Engineer: This site on an antibiotic biosynthesis monooxygenase from Hyphomicrobiales is helical, with small alanines and a tryptophan among charged side chains. How does a nanobody cover the greasy parts while satisfying their polar neighbours?

The target: MSEKEHEQTGPIFAAIRRGKVKPGTAEEFAARVKAGALPAMKKMDGFKAYFLVAGAEDTIIAVSLFTNKAVAETSTQTLMPWIKENLGPLLASPTEAIDGEVIVSDTA

The starting nanobody: QVQLQESGGGLVQAGGSLRLSCAASGSIEDFGFEGWYRQAPGKQREFVAISNGTFRASAGSVKGRFTISRDNAKNTVYLQMNSLEPEDTAVYYCNVYSGFDTYWGQGTQVTVSA

Structure prediction before any mutation:
């Protein structure tokens, strides 16, 4: 257990996108995220963490954590053209946005 | 504006090797990522490999046989193709993400004979 786990300050904001990829495209989707989207987000002030989750039936969930809501909105708008061009073709349908403040967090 | 020029395609016997090159007009360290795709006649363009200089991955269909790499000093991206099969016959395209734009080369033909 880390002795530094209580150093969190301020509300973290989560930008969550849920959708489905076209069959057979999850590998390319993840590769494009790791190669392009993630490095771009890491250059943004206030980026905290990213998780890409694969679910059943080609479900994909992207969880991005930011210092606050304003940073999350700016970062999403900055990436939107890239996402539409490079991830959009791999999606079976438009994603659902499920955003909110993180009200409980803890690291192991 | 980024200009991309592929080279290294050609005719090769099954089991053989080729190395494709993709020369860029600007510094590839300024690029977000680069990749290789291929398209056989009558088929959709297919992902082959991707890299950003520290991360790389290949499609499952070519895993273990094809390797993407880059040479920052020469502003060139490579695709090393080993153990080629007739099913690898396609036009191969490199692509690069730079700034907020994606750039594509014109393609190079790879033909693998049985």
């Amino acid at each position: 257990m880390s002795e530094k786990e209580h150093e969190q300050t301020g509300p973290i904001f989560a930008a969550i996108r849920r959708g489905k990829v076209k069959p057979g495209t999850a590998e390319e989707f993840a590769a494009r995220v790791k190669a392009g989207a993630l490095p771009a987000m890491k250059k943004m002030d206030g980026f905290k963490a990213y998780f890409l989750v694969a679910g059943a039936e080609d479900t994909i969930i992207a969880v991005s954590l930011f210092t606050n809501k304003a940073v999350a909105e700016t970062s999403t708008q900055t990436l939107m053209p890239w996402i539409k061009e490079n991830l959009g073709p791999l999606l079976a349908s438009p994603t659902e946005a499920i955003d909110g403040e993180v009200i409980v967090s803890d690291t192991a | 504006q980024v200009q991309l020029q592929e080279s290294g395609g050609g005719l090769v016997q099954a089991g053989g090797s080729l190395r494709l090159s993709c020369a860029a007009s600007g510094s590839i360290e300024d690029f977000g990522f680069e990749g290789w795709y291929r398209q056989a006649p009558g088929k959709q363009r297919e992902f082959v490999a991707i890299s950003n200089g520290t991360f790389r991955a290949s499609a499952g269909s070519v895993k273990g046989r094809f390797t993407i790499s880059r040479d920052n000093a020469k502003n060139t991206v490579y695709l090393q193709m080993n153990s080629l099969e007739p099913e690898d016959t396609a036009v191969y395209y490199c692509n690069v993400y730079s700034g907020f734009d994606t750039y594509w080369g014109q393609g190079t033909q790879v033909t693998v004979s049985a």

Analyst: Every structure and outcome here is a computed prediction, with no binding measured. Numbering is sequential along each chain, not an antibody scheme. Initially, binder F33, I50, N52 and F55 surround target A35, and Y97 lies against target W82. Binder Y37, G60 and T102 hydrogen-bond to charged target residues.

Engineer: What does I50L+D101V do?

Analyst: It outperforms the start in silico and becomes the running best. In CDR2, leucine keeps target A31 and R32 but gives up A35. In CDR3, V101 grazes target E85, where aspartate had no stable contact. Removing an acid near glutamate may help, though neither mutation is isolated.

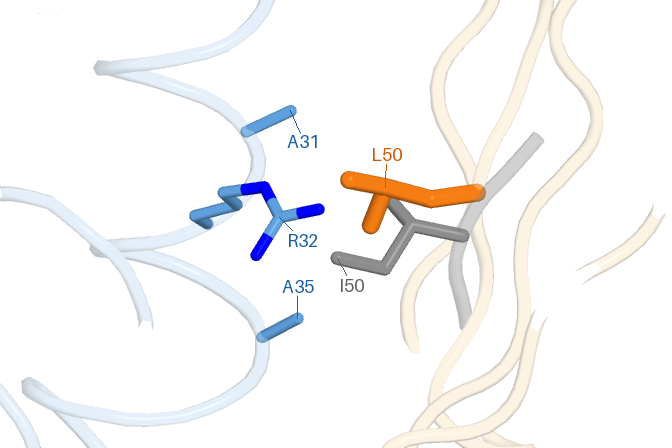
I50L beside target A31, R32 and A35, with the old side chain gray, the new orange and target residues blue. The close-ups each come from a single predicted structure, whose polar contacts are dashed; some don't hold up in repeat predictions, and the text doesn't count them.

Engineer: And L50F+V101H?

Analyst: That underperforms badly in silico. Leucine's fit against target A31 and R32 gives way to no reliable placement at all. A rigid ring may be too bulky there, but histidine near target E85 could also contribute.

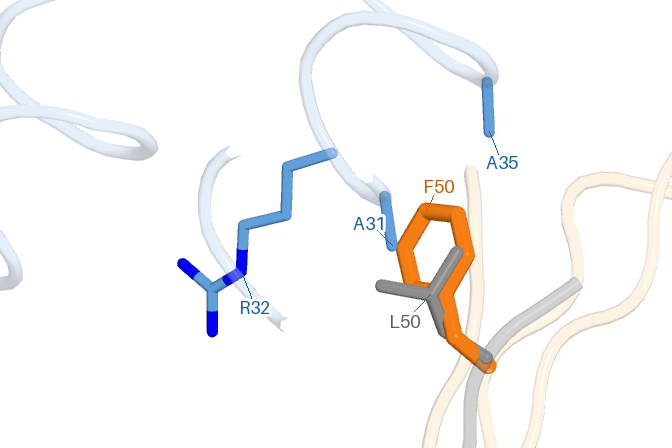
L50F with target A31, R32 and A35.

Engineer: How about L50I+F55G+Y97T?

Analyst: In silico, it underperforms the running best. Without its ring, CDR2 position 55 only brushes target A35, and T97 loses target W82, E85 and N86. The nanobody shifts: its A57 reaches target A31 and K34, but Y37's bond to target R32 and T102's backbone bond to target E85 go. Lost aromatic surface is a plausible cause.

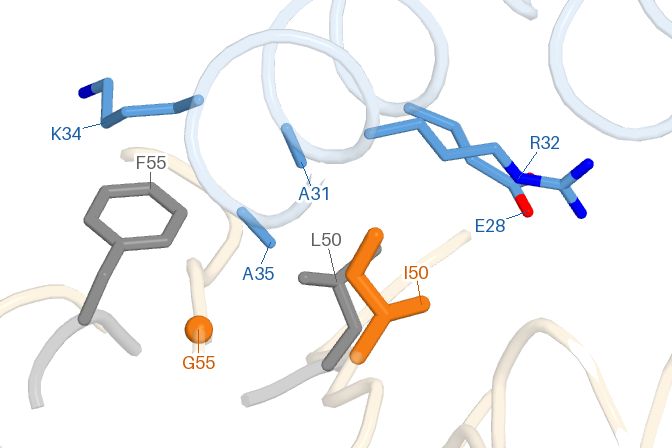
L50I and F55G with target E28, A31, R32, K34 and A35.

Engineer: What comes of F33D+Y97T?

Analyst: It heavily underperforms in silico, with no dependable pose. F33 in CDR1 spans both target helices, touching R32, A35, W82 and N86. Aspartate puts charge on that partly greasy patch, probably at a cost, while the neighbouring ring at 97 also disappears.

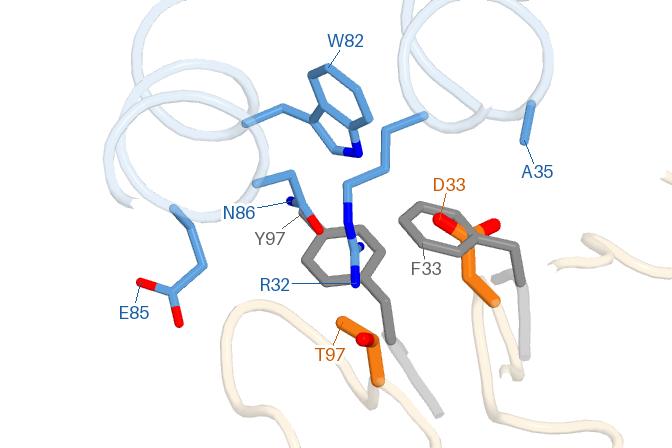
F33D and Y97T with target R32, A35, W82, E85 and N86.

Engineer: And F33Y alone?

Analyst: This mutant underperforms in silico. Tyrosine adds a hydrogen bond to target N86 but loses contact with W82, apparently a poor trade in this setting.

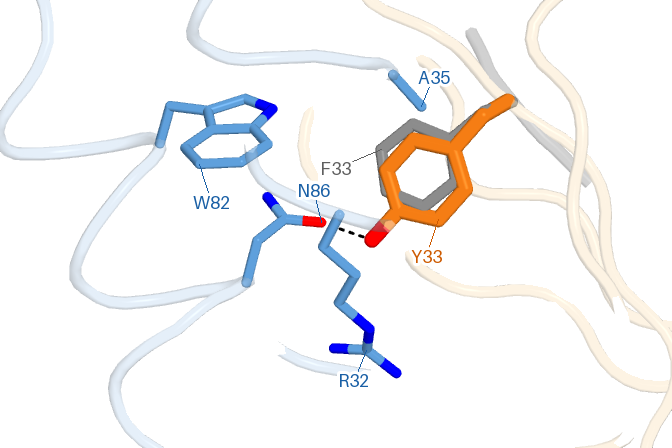
F33Y with target R32, A35, W82 and N86.

Engineer: What about Y97N+F100R, both in CDR3?

Analyst: The pair outperforms the running best in silico and replaces it. Tyrosine's contacts with target W82, E85 and N86 become an amide hydrogen bond to N86. Like phenylalanine, R100 only skims target E85, though its positive charge may suit that acid. Either mutation could be responsible.

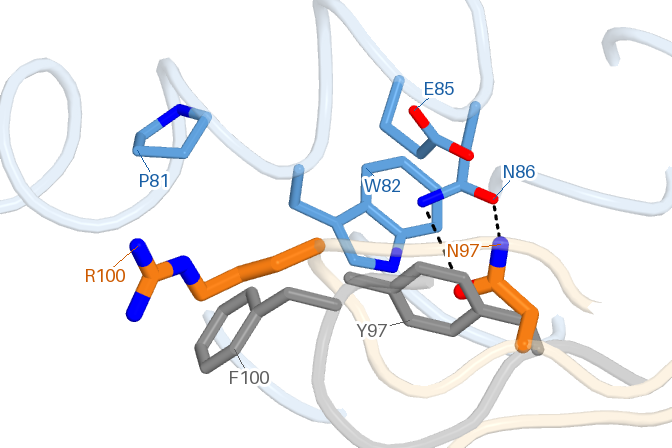
Y97N and F100R with target P81, W82, E85 and N86.

Engineer: How does N52A+F55V fare?

Analyst: It underperforms by a wide margin in silico, and its placement is uncertain. In CDR2, N52 hydrogen-bonds to the backbone of target A35, which alanine's side chain cannot do. Valine also offers less surface than F55 spreads over target A31, K34 and A35.

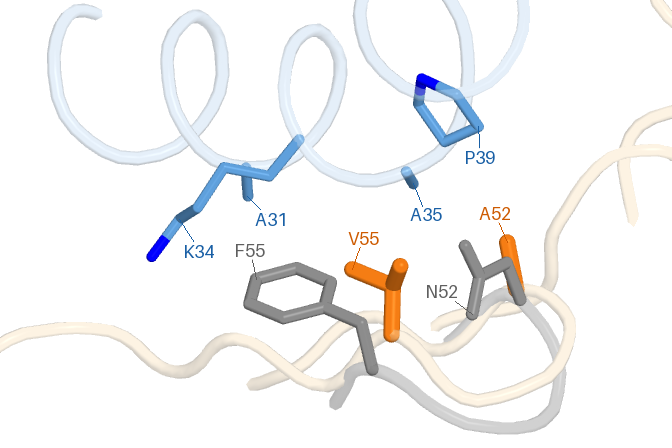
F55V and N52A with target A31, K34, A35 and P39.

Engineer: And L50E+N52L?

Analyst: The mutant severely underperforms in silico, without a credible pose. Glutamate brings charge to leucine's nonpolar contact with target A31, even if R32 is nearby. L52 resembles asparagine in size but cannot bond to target A35. Both changes could hurt.

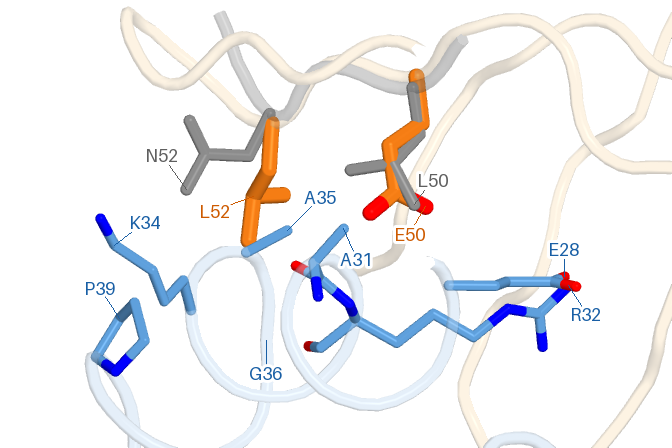
N52L and L50E, overlaid on the earlier design's pose, with target E28, A31, R32, K34, A35, G36 and P39.

Engineer: What happens with L50I+A59L in CDR2?

Analyst: It underperforms in silico. Isoleucine regains target A35, while L59, like alanine, scarcely reaches target E27. These contacts do not explain the decline.

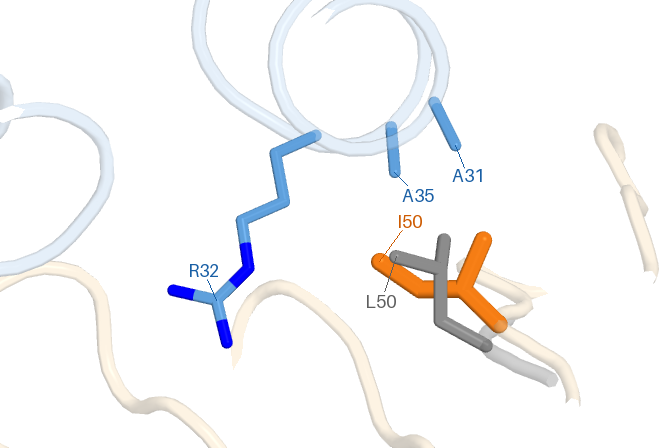
L50I with target A31, R32 and A35.

Engineer: What about F55M+A57W+N97L?

Analyst: In silico it greatly underperforms, and no trustworthy pose emerges. The ring over target A31, K34 and A35 becomes a flexible chain, tryptophan may crowd alanine's marginal contact with target A31, and leucine lacks the amide that bonds to target N86. The effects cannot be separated.

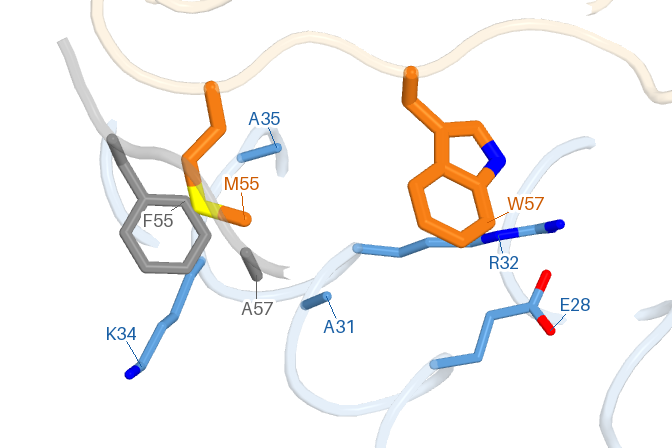
F55M and A57W with target E28, A31, R32, K34 and A35.

Engineer: And N52Y+T102S?

Analyst: This one underperforms sharply in silico, with its docking unresolved. Serine could in principle keep CDR3 T102's bonds to target E85. That makes the bulky ring, replacing the amide bonded to target A35, the likelier culprit.

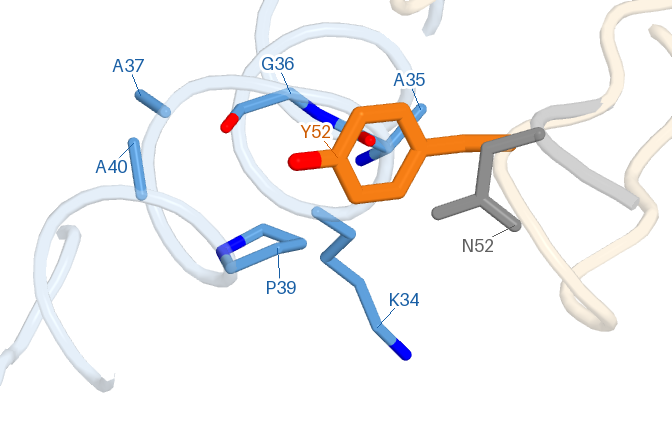
N52Y, overlaid on the earlier design's pose, with target K34, A35, G36, A37, P39 and A40.

Engineer: What does G99A do in CDR3?

Analyst: It outperforms the running best in silico and is carried forward. Glycine merely grazes target P81, W82, E85 and N86, whereas alanine rests on W82. Binder R100 now meets target P81, and the S98 backbone takes over from N97 in bonding to target N86. The methyl probably adds nonpolar contact and steadies the loop.

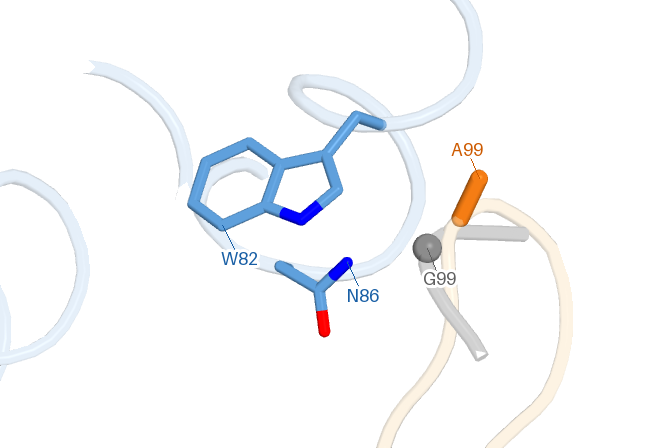
G99A with target W82 and N86.

Engineer: How about F33Y+L50I?

Analyst: Together they underperform in silico. Y33 keeps target W82 and bonds to N86, and I50 adds target A35. But CDR3 rearranges: N97 regains target N86 and R100 touches target W82, while S98 loses its bond to N86 and T102 its bonds to target E85. Those losses may outweigh the gains.

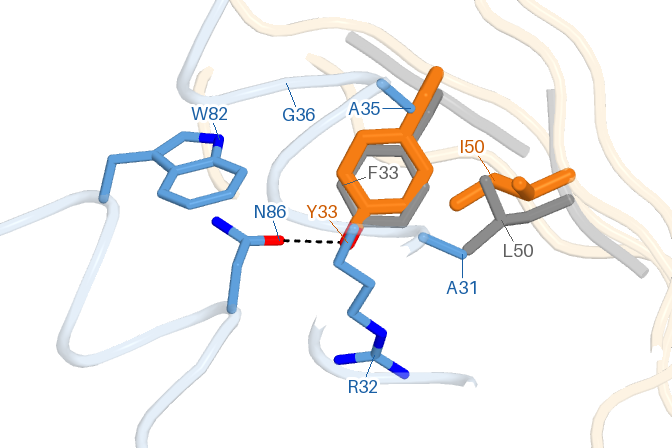
F33Y and L50I with target A31, R32, A35, G36, W82 and N86.

Engineer: And N52G+A99G+T102A?

Analyst: It underperforms drastically in silico, leaving no reliable pose. The mutations strip away the amide bonded to target A35, the methyl on target W82 and the hydroxyl at target E85. Any of these could matter.

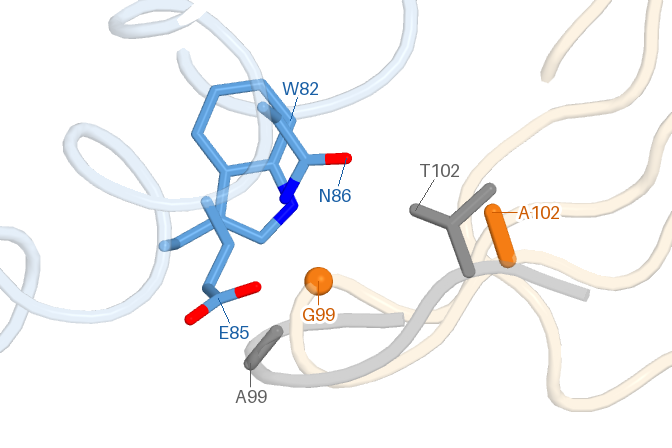
A99G and T102A with target W82, E85 and N86.

Engineer: What about L50M+F55Y+N95Y?

Analyst: In silico, this mutant underperforms by a long way, and its position is doubtful. Methionine changes the shape against target A31 and R32, and the ring over target K34 gains a hydroxyl. In CDR3, N95 only brushes target R32, so tyrosine might crowd it, but no mutation is isolated.

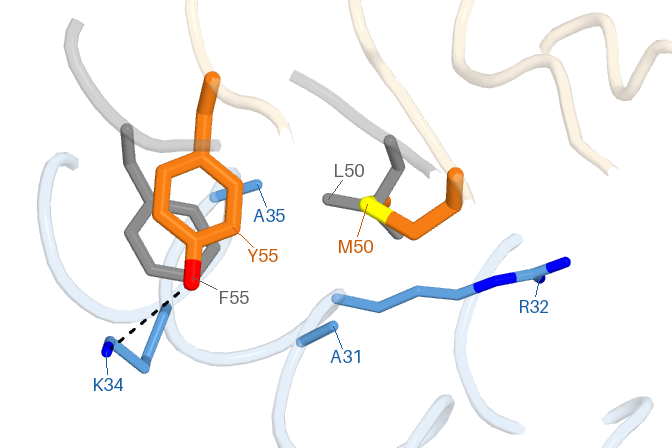
F55Y and L50M with target A31, R32, K34 and A35.

Engineer: How does N52L+A99W do?

Analyst: It underperforms very markedly in silico, with no settled pose. Leucine cannot keep the hydrogen bond to target A35, and tryptophan may not fit where a methyl meets target W82.

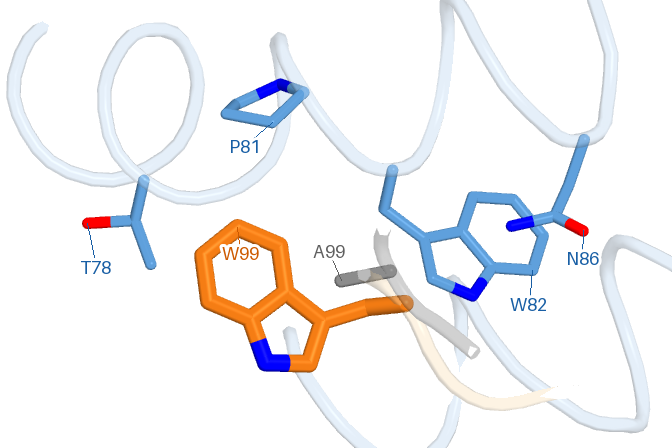
A99W, overlaid on the earlier design's pose, with target T78, P81, W82 and N86.

Engineer: And F33Y+F55Y+S98G?

Analyst: The combination outperforms the running best in silico and takes its place. Y33 bonds to target N86 while retaining W82, Y55 keeps target A31, K34 and A35, and G98 preserves the backbone bond to target N86. Since F33Y underperforms in other settings, context seems important. Glycine may let CDR3 accommodate the hydroxyl, but that remains an inference.

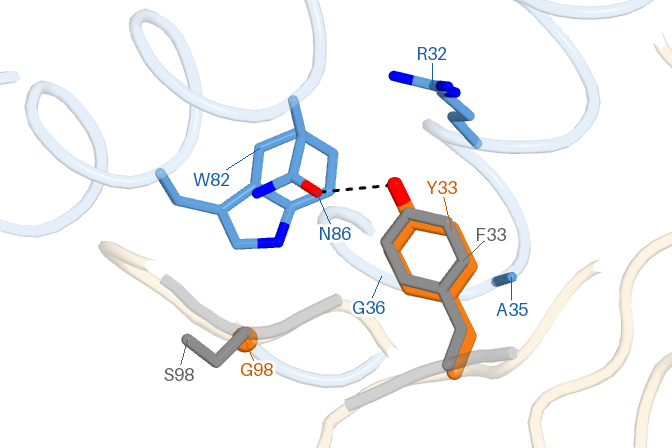
F33Y and S98G with target R32, A35, G36, W82 and N86.

Engineer: What comes of Y55E+V101Y?

Analyst: It underperforms steeply in silico. Glutamate forms a salt bridge with target K34 but abandons A31 and A35. Y101, like valine, hardly reaches target E85, and binder F31 picks up target A40, L79 and W82. An exposed ion pair probably cannot replace the ring's coverage, though Y101 may share the blame.

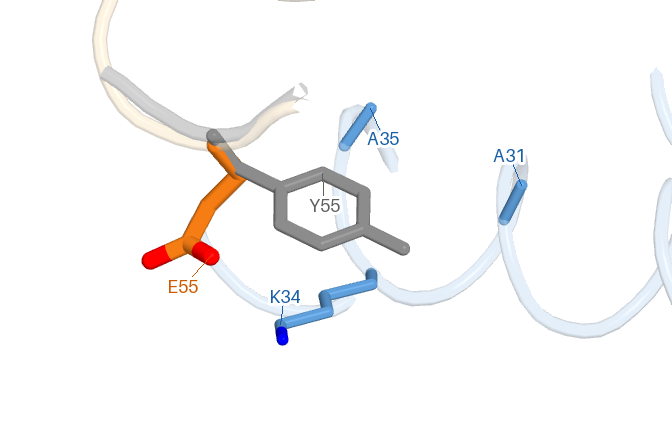
Y55E with target A31, K34 and A35.

Engineer: And N52M alone?

Analyst: In silico it underperforms by a large margin, with no convincing pose. Methionine cannot reproduce the amide's bond to the target A35 backbone. This single mutation isolates position 52, and agrees with every other mutant replacing that asparagine.

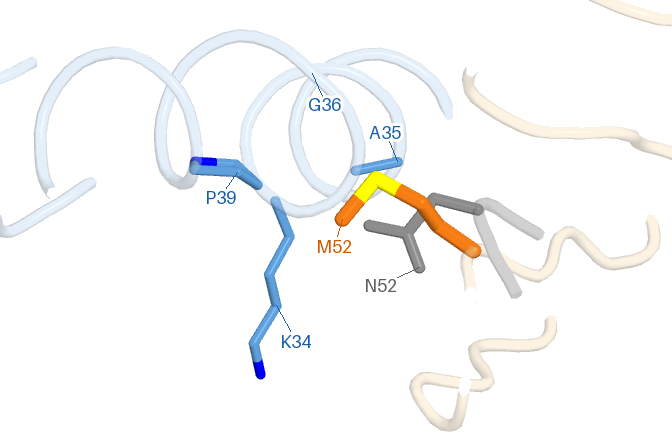
N52M with target K34, A35, G36 and P39.

Engineer: Which design is best overall?

Analyst: The one carrying F33Y+I50L+F55Y+Y97N+S98G+G99A+F100R+D101V. It far outperforms the start in silico, and its interface is predicted with confidence.

Its sequence: QVQLQESGGGLVQAGGSLRLSCAASGSIEDFGYEGWYRQAPGKQREFVALSNGTYRASAGSVKGRFTISRDNAKNTVYLQMNSLEPEDTAVYYCNVNGARVTYWGQGTQVTVSA

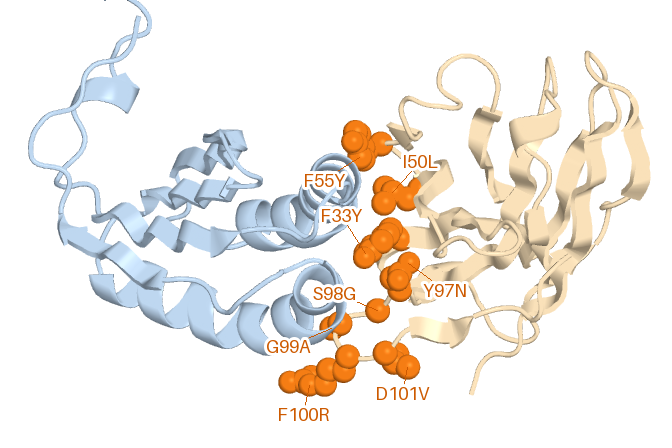
The final complex, target pale blue and binder pale orange, with side chains that differ from the start as orange spheres.

Engineer: So what does this target want from a binder?

Analyst: The predictions favor asparagine at binder position 52, bonded to the target A35 backbone, with leucine at 50 and an aromatic ring at 55 covering the surface around target A31. They favor another ring at 33, bridging to target W82, with tyrosine helping only in company with other mutations. In CDR3, they favor a small alanine at 99 against target W82, the G98 backbone bonded to target N86, R100 on target P81 and T102 bonded to target E85. Framework Y37, F47 and G60, never varied, hold the target's E27, E28 and R32 region.

Above all, they argue against replacing N52. With less certainty, because those mutations come in groups, they also disfavor acids at 33, 50 or 55, shrinking the ring at 55, and bulky rings at 50, 57, 95 or 99.